An asparagine on a helix of the target, a DUF211 domain-containing protein from Thermoproteota, is touched by both the heavy chain (HC) and the light chain (LC) of the antibody Fv examined here. All structures and changes in binding described below come from computational prediction, and none is measured.

Target sequence: MGILRAVLDVLIPIKGIGIDELSLVLERVRGVEGVNITVKEIDVETESILIVIEGRDIDLKEVERELLNYGGVIHSIDQVISGKKIVEIPEFLYEL

Starting Fv: VH: QVQLQESGPGLVKPSETLSLTCTVSGFSDKAVMWHWVRQAPGKGLEWLGVIFNDGDTLYNTPFTSRLTISVDTSKNQFSLKLSSVTAADTAVYYCARQDIYANYHWGQGTLVTVSS VL: EIVLTQSPDFQSVTPKEKVTITCRASQSVIKSLHWYQQKPDQSPKLLIKHISELESGIPSRFSGSGSGTDFTLTINSLEAEDAATYYCQQNQGARLTFGQGTKLEIK

Modelled complex:
Amino acid sequence: MGILRAVLDVLIPIKGIGIDELSLVLERVRGVEGVNITVKEIDVETESILIVIEGRDIDLKEVERELLNYGGVIHSIDQVISGKKIVEIPEFLYEL
Amino acid sequence: QVQLQESGPGLVKPSETLSLTCTVSGFSDKAVMWHWVRQAPGKGLEWLGVIFNDGDTLYNTPFTSRLTISVDTSKNQFSLKLSSVTAADTAVYYCARQDIYANYHWGQGTLVTVSS
Amino acid sequence: EIVLTQSPDFQSVTPKEKVTITCRASQSVIKSLHWYQQKPDQSPKLLIKHISELESGIPSRFSGSGSGTDFTLTINSLEAEDAATYYCQQNQGARLTFGQGTKLEIK
């Protein structure tokens, strides 16, 4: 039980840790089994990234602490799924 | 530039509480963490704990029962309280500020001696 | 806890020589490995952050490298002012640990 997936919208400095390295850092967090990081936008000094974390009983506090350690600031938490199985958004809601 | 200055009593009696304040001044970058670190005479650096922007704390395991770190944002100060001190707590105590680029700005350090 | 072990503990060196200091971590460290210089009665001074990024104002004779568990600080041409104690430090998970230190002396 606990958190199975979180989708985080994160702002991070362009200079510093790369998203490849950051994904490996987050993979080591308790409960994390997979990490996907996608760059959404790049500005002069920062980039906006979408982080999808999946696993079992994910320690989101530790995720936040690791992000902060590398200058990542969570702008929003766009999705959280908890429980025994992932419950996806029904297809008809995507069209609304 | 950011400047940090530790202050507090230089002598503390055994079994009492060591209390230090770190005052932050100067131009402030985006700080994310404030640490306390100490160095016993002739020894290496030992991390005590950290306080984050949101007031959350992490303490080094040996100190979890004795250590309190807090912040007073209205005074640009953060503090250390270490209870039940012994001679083993004699050290130079440093405050350090970590920004989002992993830069650490260190105070000058203050010697605290634990003695009767 | 990630333990950092430095080598050597002490080194007496001649000016202009190349000096290499190693730091071995008990667990893999990803990016968050830093190097400090500390002179007597002074606070630690950051030299290199994130393994290899030279801090502003630090001479280019200092460089850092490494990955996984093995990291190196190099002083390419030692100057007399470089006599100091050097520490590696990691902060993965926002928990800091330091190596035990390497003391460099001239001659």

Numbering is sequential along each chain and follows no antibody scheme. Residues marked HC or LC are the binder's, and the rest are the target's.

That asparagine, Asn69, hydrogen-bonds with HC Gln98 and LC Asn91 and lies against HC Met33. Along the same helix, Lys61 and Arg65 form salt bridges with HC Asp56, while HC Phe52 covers Arg65 and Leu68. LC Ser32 hydrogen-bonds to Tyr70, and LC Ile30 rests on a second helix, which carries Glu21, Leu24, Val25 and Arg28. Each design is compared with the parent, the best design up to that point.

## Design 1: LC position 93

LC G93R, in CDR-L3, sends computed binding down. The parent's glycine hydrogen-bonds to Glu66 through its backbone. A long, charged side chain may be hard to accommodate in this version of the loop, but the variant cannot be placed reliably on the target, so the cause is uncertain.

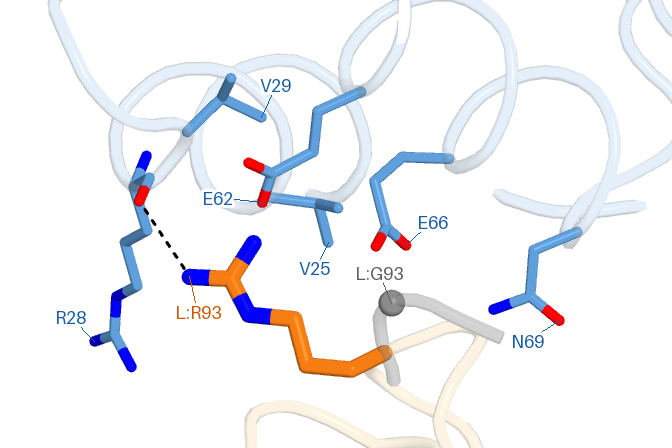
LC G93R near Arg28, Glu62 and Glu66, with the old residue in gray, the new side chain in orange and target residues in blue. Throughout, dashed lines are the polar contacts of just the one model drawn; a bond that most other predictions lack is treated as absent in the text.

## Design 2: HC position 100

With HC I100V in CDR-H3, computed binding stays about level. Valine, one carbon smaller, keeps the contact with Gly71 and adds a hydrogen bond between their backbones, while the LC Ile30 backbone loses its bond to Tyr70. Gain and loss may cancel, and the parent stands.

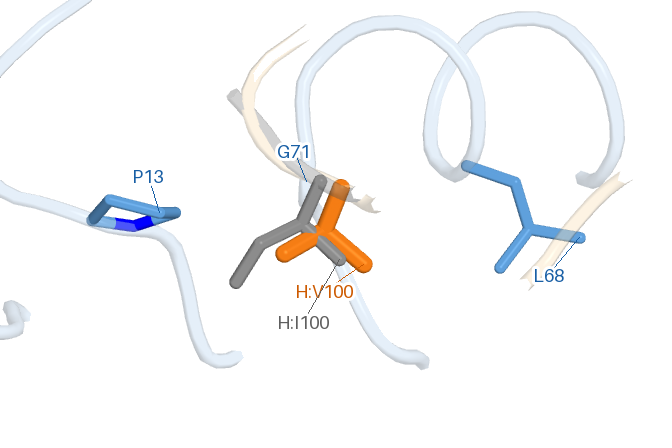
HC I100V beside Pro13, Leu68 and Gly71.

## Design 3: HC 32 and 58, LC 28

Combining HC V32L, HC L58Q and LC S28G lowers computed binding. In the parent, HC Val32 grazes Leu68, HC Leu58 lies against Arg65, and the LC Ser28 backbone hydrogen-bonds to Arg28. Glutamine may pack less well and glycine may loosen CDR-L1, but no dependable complex emerges and no single swap can be blamed.

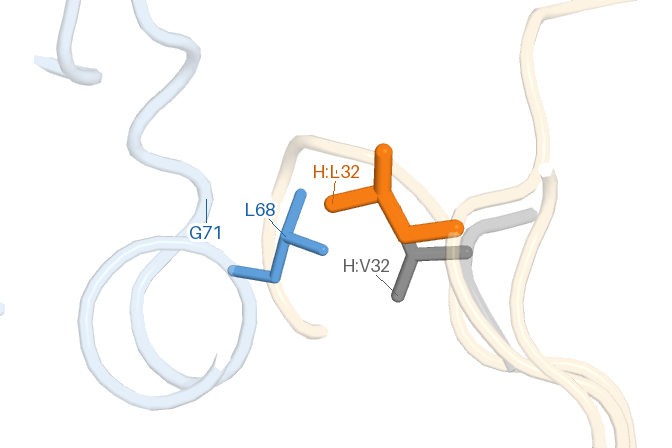
HC V32L with Leu68 and Gly71.

## Design 4: HC 58 and 98, LC 31

When HC L58Q, HC Q98G and LC K31Q come together, computed binding falls sharply. The variant's placement is unresolved, though the chemistry suggests costs. Glycine lacks the amide that HC Gln98 offers Asn69, and glutamine cannot reproduce the salt bridge from LC Lys31 to Glu21. The leucine against Arg65 is also gone.

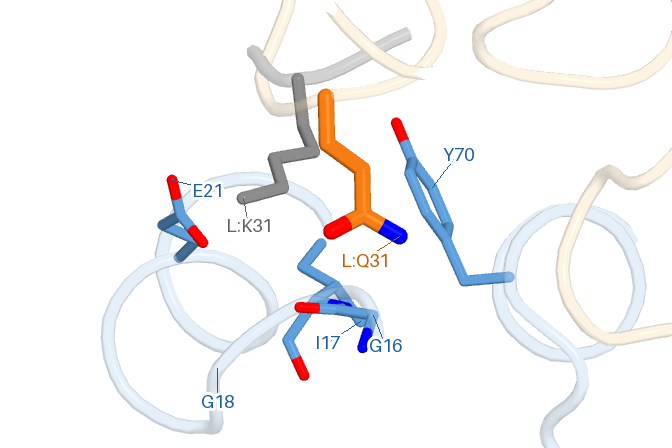
LC K31Q, overlaid on the parent's pose, near Ile17, Glu21 and Tyr70.

## Design 5: HC position 58

HC L58I in CDR-H2 makes little difference to computed binding. Isoleucine rests on Arg65 as leucine does, suggesting that either branched hydrocarbon suits the arginine's long side chain. Elsewhere HC Ile100 loses touch with Gly71, and the swap is not kept.

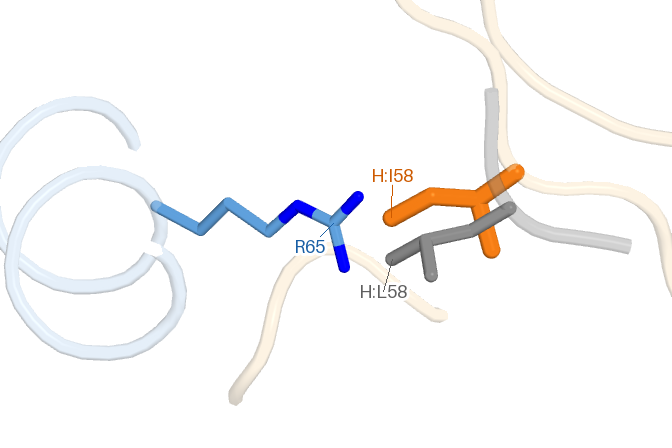
HC L58I next to Arg65.

## Design 6: HC 100, LC 28 and 31

HC I100V, LC S28Y and LC K31D take computed binding far down. The valine is tolerated alone, so suspicion falls on the LC swaps. Aspartate would put a negative charge where lysine pairs with Glu21, and tyrosine adds bulk near Arg28. Without a trustworthy model of the complex, both explanations remain inferences.

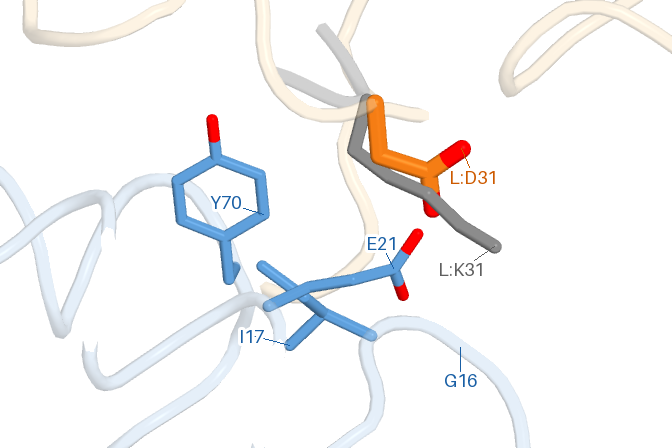
LC K31D, superimposed on the parent's pose, with Ile17, Glu21 and Tyr70.

## Design 7: LC 91, 92 and 93

Three adjacent CDR-L3 swaps, LC N91M, LC Q92L and LC G93H, bring a large drop in computed binding. In the parent, this stretch hydrogen-bonds to Asn69 and Glu66, and its middle glutamine brushes both of them as well as Arg28 and Tyr70. Losing two amides and adding a ring may disturb that fit, although the new contacts cannot be determined.

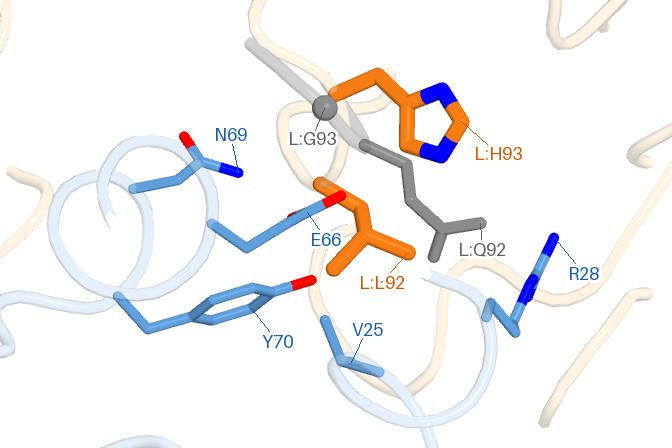
LC Q92L and LC G93H, laid over the parent's pose, near Arg28, Glu66, Asn69 and Tyr70.

## Design 8: LC 53, 91 and 93

LC E53R, LC N91F and LC G93R together leave computed binding essentially unchanged. LC residue 53, in CDR-L2, trades a glancing contact with Gly16 for one with Lys15. LC Phe91 retains the backbone hydrogen bond to Asn69 but loses the side-chain one. LC Arg93 keeps its backbone bond to Glu66, lies against that residue, forms a salt bridge with Glu62 and bonds to the Arg28 backbone. LC Ser28 also gains a bond to Arg28.

The arginine that is unfavorable alone is thus tolerated in this company, so its effect appears to depend on context. The starting Fv remains the parent.

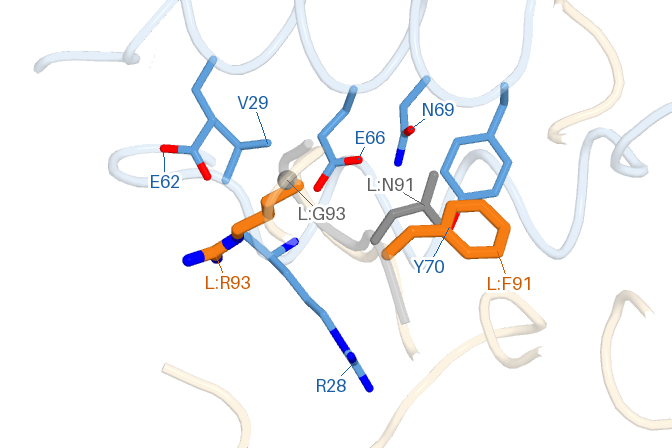
LC G93R and LC N91F among Arg28, Glu62, Glu66 and Asn69.

## Design 9: HC 31 and 32, LC 31

With HC A31N, HC V32T and LC K31L, computed binding goes up, and all three are carried forward. Neither new CDR-H1 residue touches the target consistently. LC Leu31 stays against Ile17 and Glu21 without the lysine's salt bridge. Nearby, LC Ile30 loses its Glu21 contact and its bond to Tyr70, and LC Ser32 no longer packs against Tyr70.

These losses do not explain the gain. A nonpolar side chain may suit Ile17 better, but no swap is isolated here.

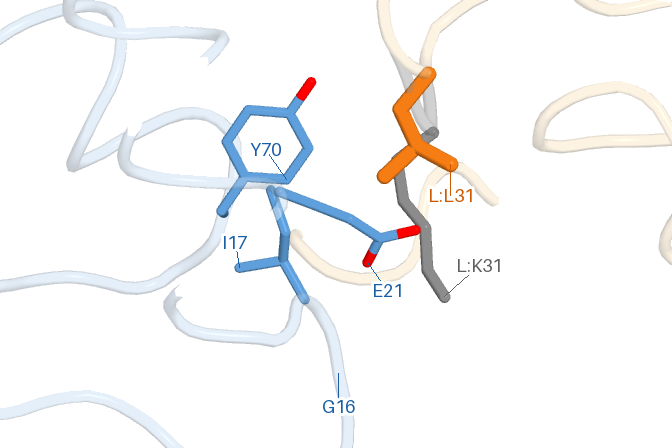
LC K31L beside Ile17, Glu21 and Tyr70.

## Design 10: HC position 52

After HC F52T in CDR-H2, computed binding holds steady relative to the new parent. The phenylalanine lies on Arg65, whereas the smaller threonine contacts Leu68, and HC Asp56 loses its salt bridge to Lys61. The ring seems dispensable, but with nothing gained the parent stays.

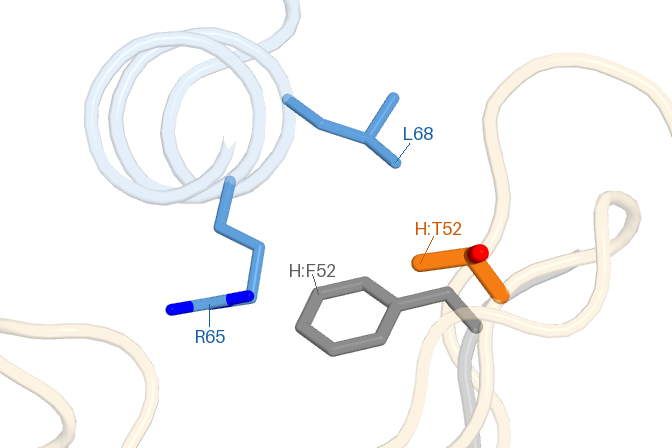
HC F52T with Arg65 and Leu68.

## Design 11: LC position 93

LC G93L raises computed binding and enters the parent. Leucine preserves the backbone hydrogen bond to Glu66 and adds packing against Arg28, Val29, Glu62 and Glu66. It probably fills space that glycine leaves empty, meeting the valine and the hydrocarbon stems of the charged residues. Size alone seems insufficient, since arginine and histidine bring no gain in the earlier backgrounds.

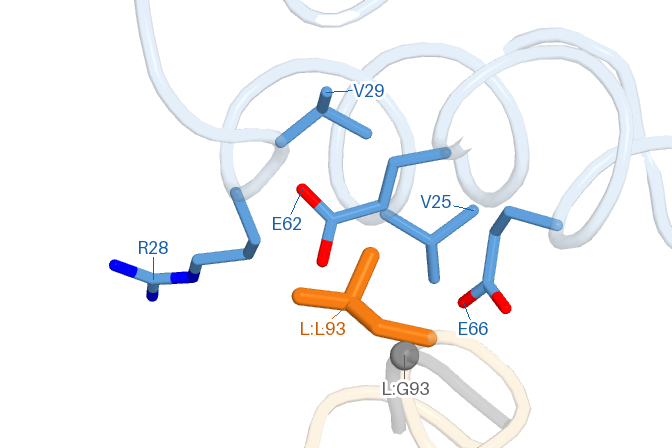
LC G93L among Arg28, Val29, Glu62 and Glu66.

## Design 12: HC 33, LC 30 and 94

Under HC M33E, LC I30Y and LC A94G, computed binding goes down steeply. In the parent, HC Met33 contacts Leu68, LC Ile30 sits on Leu24, Val25 and Arg28, and LC Ala94 skims Arg65 and Glu66. A charge beside Leu68, an oversized ring against the helix or a more flexible CDR-L3 could each contribute. The prediction settles on no clear arrangement that would tell them apart.

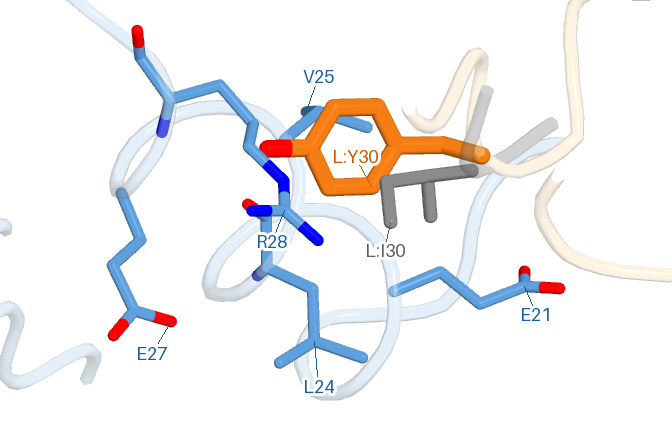
LC I30Y, overlaid on the parent's pose, near Leu24, Val25 and Arg28.

## Design 13: HC position 54

HC D54F in CDR-H2 has no clear effect on computed binding. It removes a negative charge close to Glu64 and lays a ring against Glu64, Arg65 and Leu68. Both changes look favorable, so the contacts do not account for the flat result. The parent keeps its aspartate.

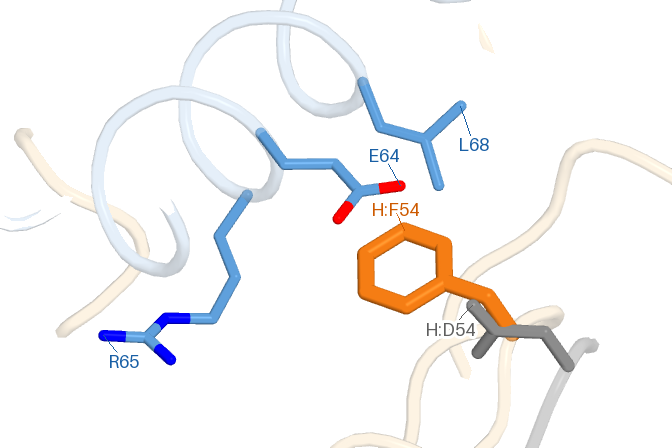
HC D54F alongside Glu64, Arg65 and Leu68.

## Design 14: HC position 52

HC F52Q leaves computed binding about where it is and is not adopted. Glutamine only brushes Arg65 and Leu68, both of which phenylalanine covers in this parent, and the salt bridge from HC Asp56 to Lys61 again disappears. As with threonine, neither the ring nor that bridge appears essential.

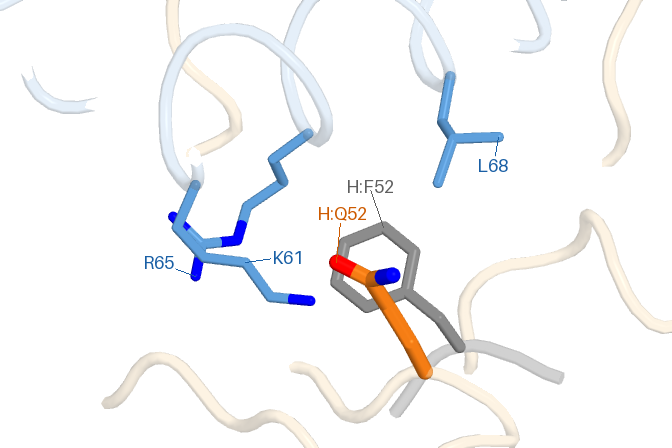
HC F52Q near Lys61, Arg65 and Leu68.

## Design 15: HC position 100

For HC I100M, computed binding roughly matches the parent's. The longer methionine reaches Pro13 as well as Gly71, while HC Asn31 loses a contact with Leu68 that it makes in this parent. The exchange seems even, and isoleucine stays.

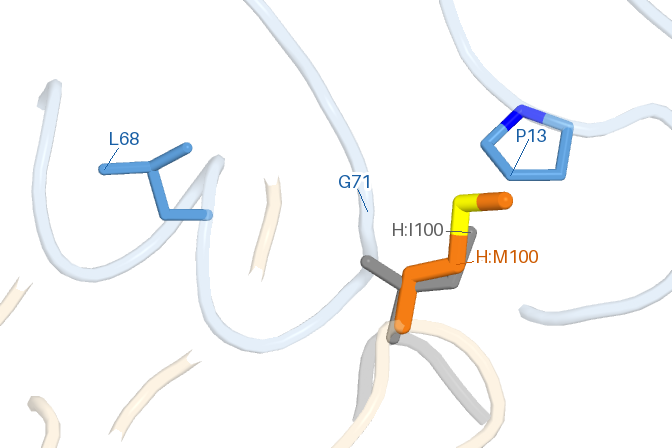
HC I100M with Pro13, Leu68 and Gly71.

## Design 16: LC position 31

LC L31I moves computed binding up and is kept. Isoleucine holds the leucine's contacts with Ile17 and Glu21 and adds Tyr70. Across the interface, HC Gln98 gains a hydrogen bond to the Asn69 backbone, HC Ile100 reaches Pro13, and HC Asn31 shifts from Leu68 to Val73. Because the two side chains are isomers, the benefit probably comes from shape, with branching nearer the backbone seating the Fv differently.

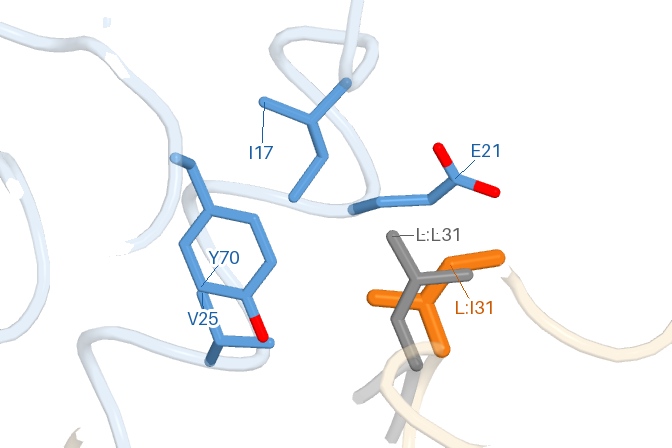
LC L31I among Ile17, Glu21, Val25 and Tyr70.

## The resulting Fv

Design 16 is the best overall, carrying HC A31N, HC V32T, LC K31I and LC G93L. Its computed binding is far above that of the start, although its modelled interface is only moderately certain.

Final Fv: VH: QVQLQESGPGLVKPSETLSLTCTVSGFSDKNTMWHWVRQAPGKGLEWLGVIFNDGDTLYNTPFTSRLTISVDTSKNQFSLKLSSVTAADTAVYYCARQDIYANYHWGQGTLVTVSS VL: EIVLTQSPDFQSVTPKEKVTITCRASQSVIISLHWYQQKPDQSPKLLIKHISELESGIPSRFSGSGSGTDFTLTINSLEAEDAATYYCQQNQLARLTFGQGTKLEIK

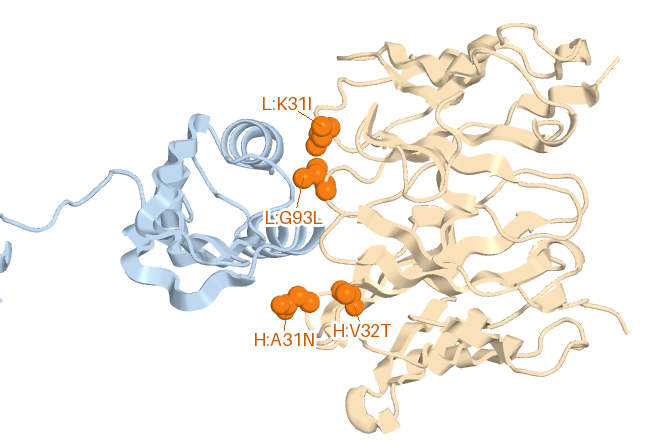
The final complex, with the target in pale blue, the binder in pale orange and side chains that differ from the start as orange spheres.

The predictions favor a binder that meets Asn69 with hydrogen bonds and surrounds it with nonpolar packing. In the best design, the amides of HC Gln98 and LC Asn91 hold Asn69, HC Met33 lies against it, and the LC Ser32 hydroxyl engages Tyr70. The clearest preferences are for branched aliphatic side chains: isoleucine at LC 31, against Ile17, Glu21 and Tyr70, and leucine at LC 93, against Val29, Glu62 and Glu66. LC Ile30 supplies similar packing on Leu24 and Val25.

HC Asp56 provides an acid for Lys61 and Arg65, while HC positions 52, 54, 58 and 100 accept the single swaps tried without gain. The predictions disfavor arginine introduced alone at LC 93. On the weaker evidence of combined swaps, they also argue against glutamine or aspartate at LC 31, a large ring at LC 30, an acid at HC 33, glutamine at HC 58 and glycine at HC 98.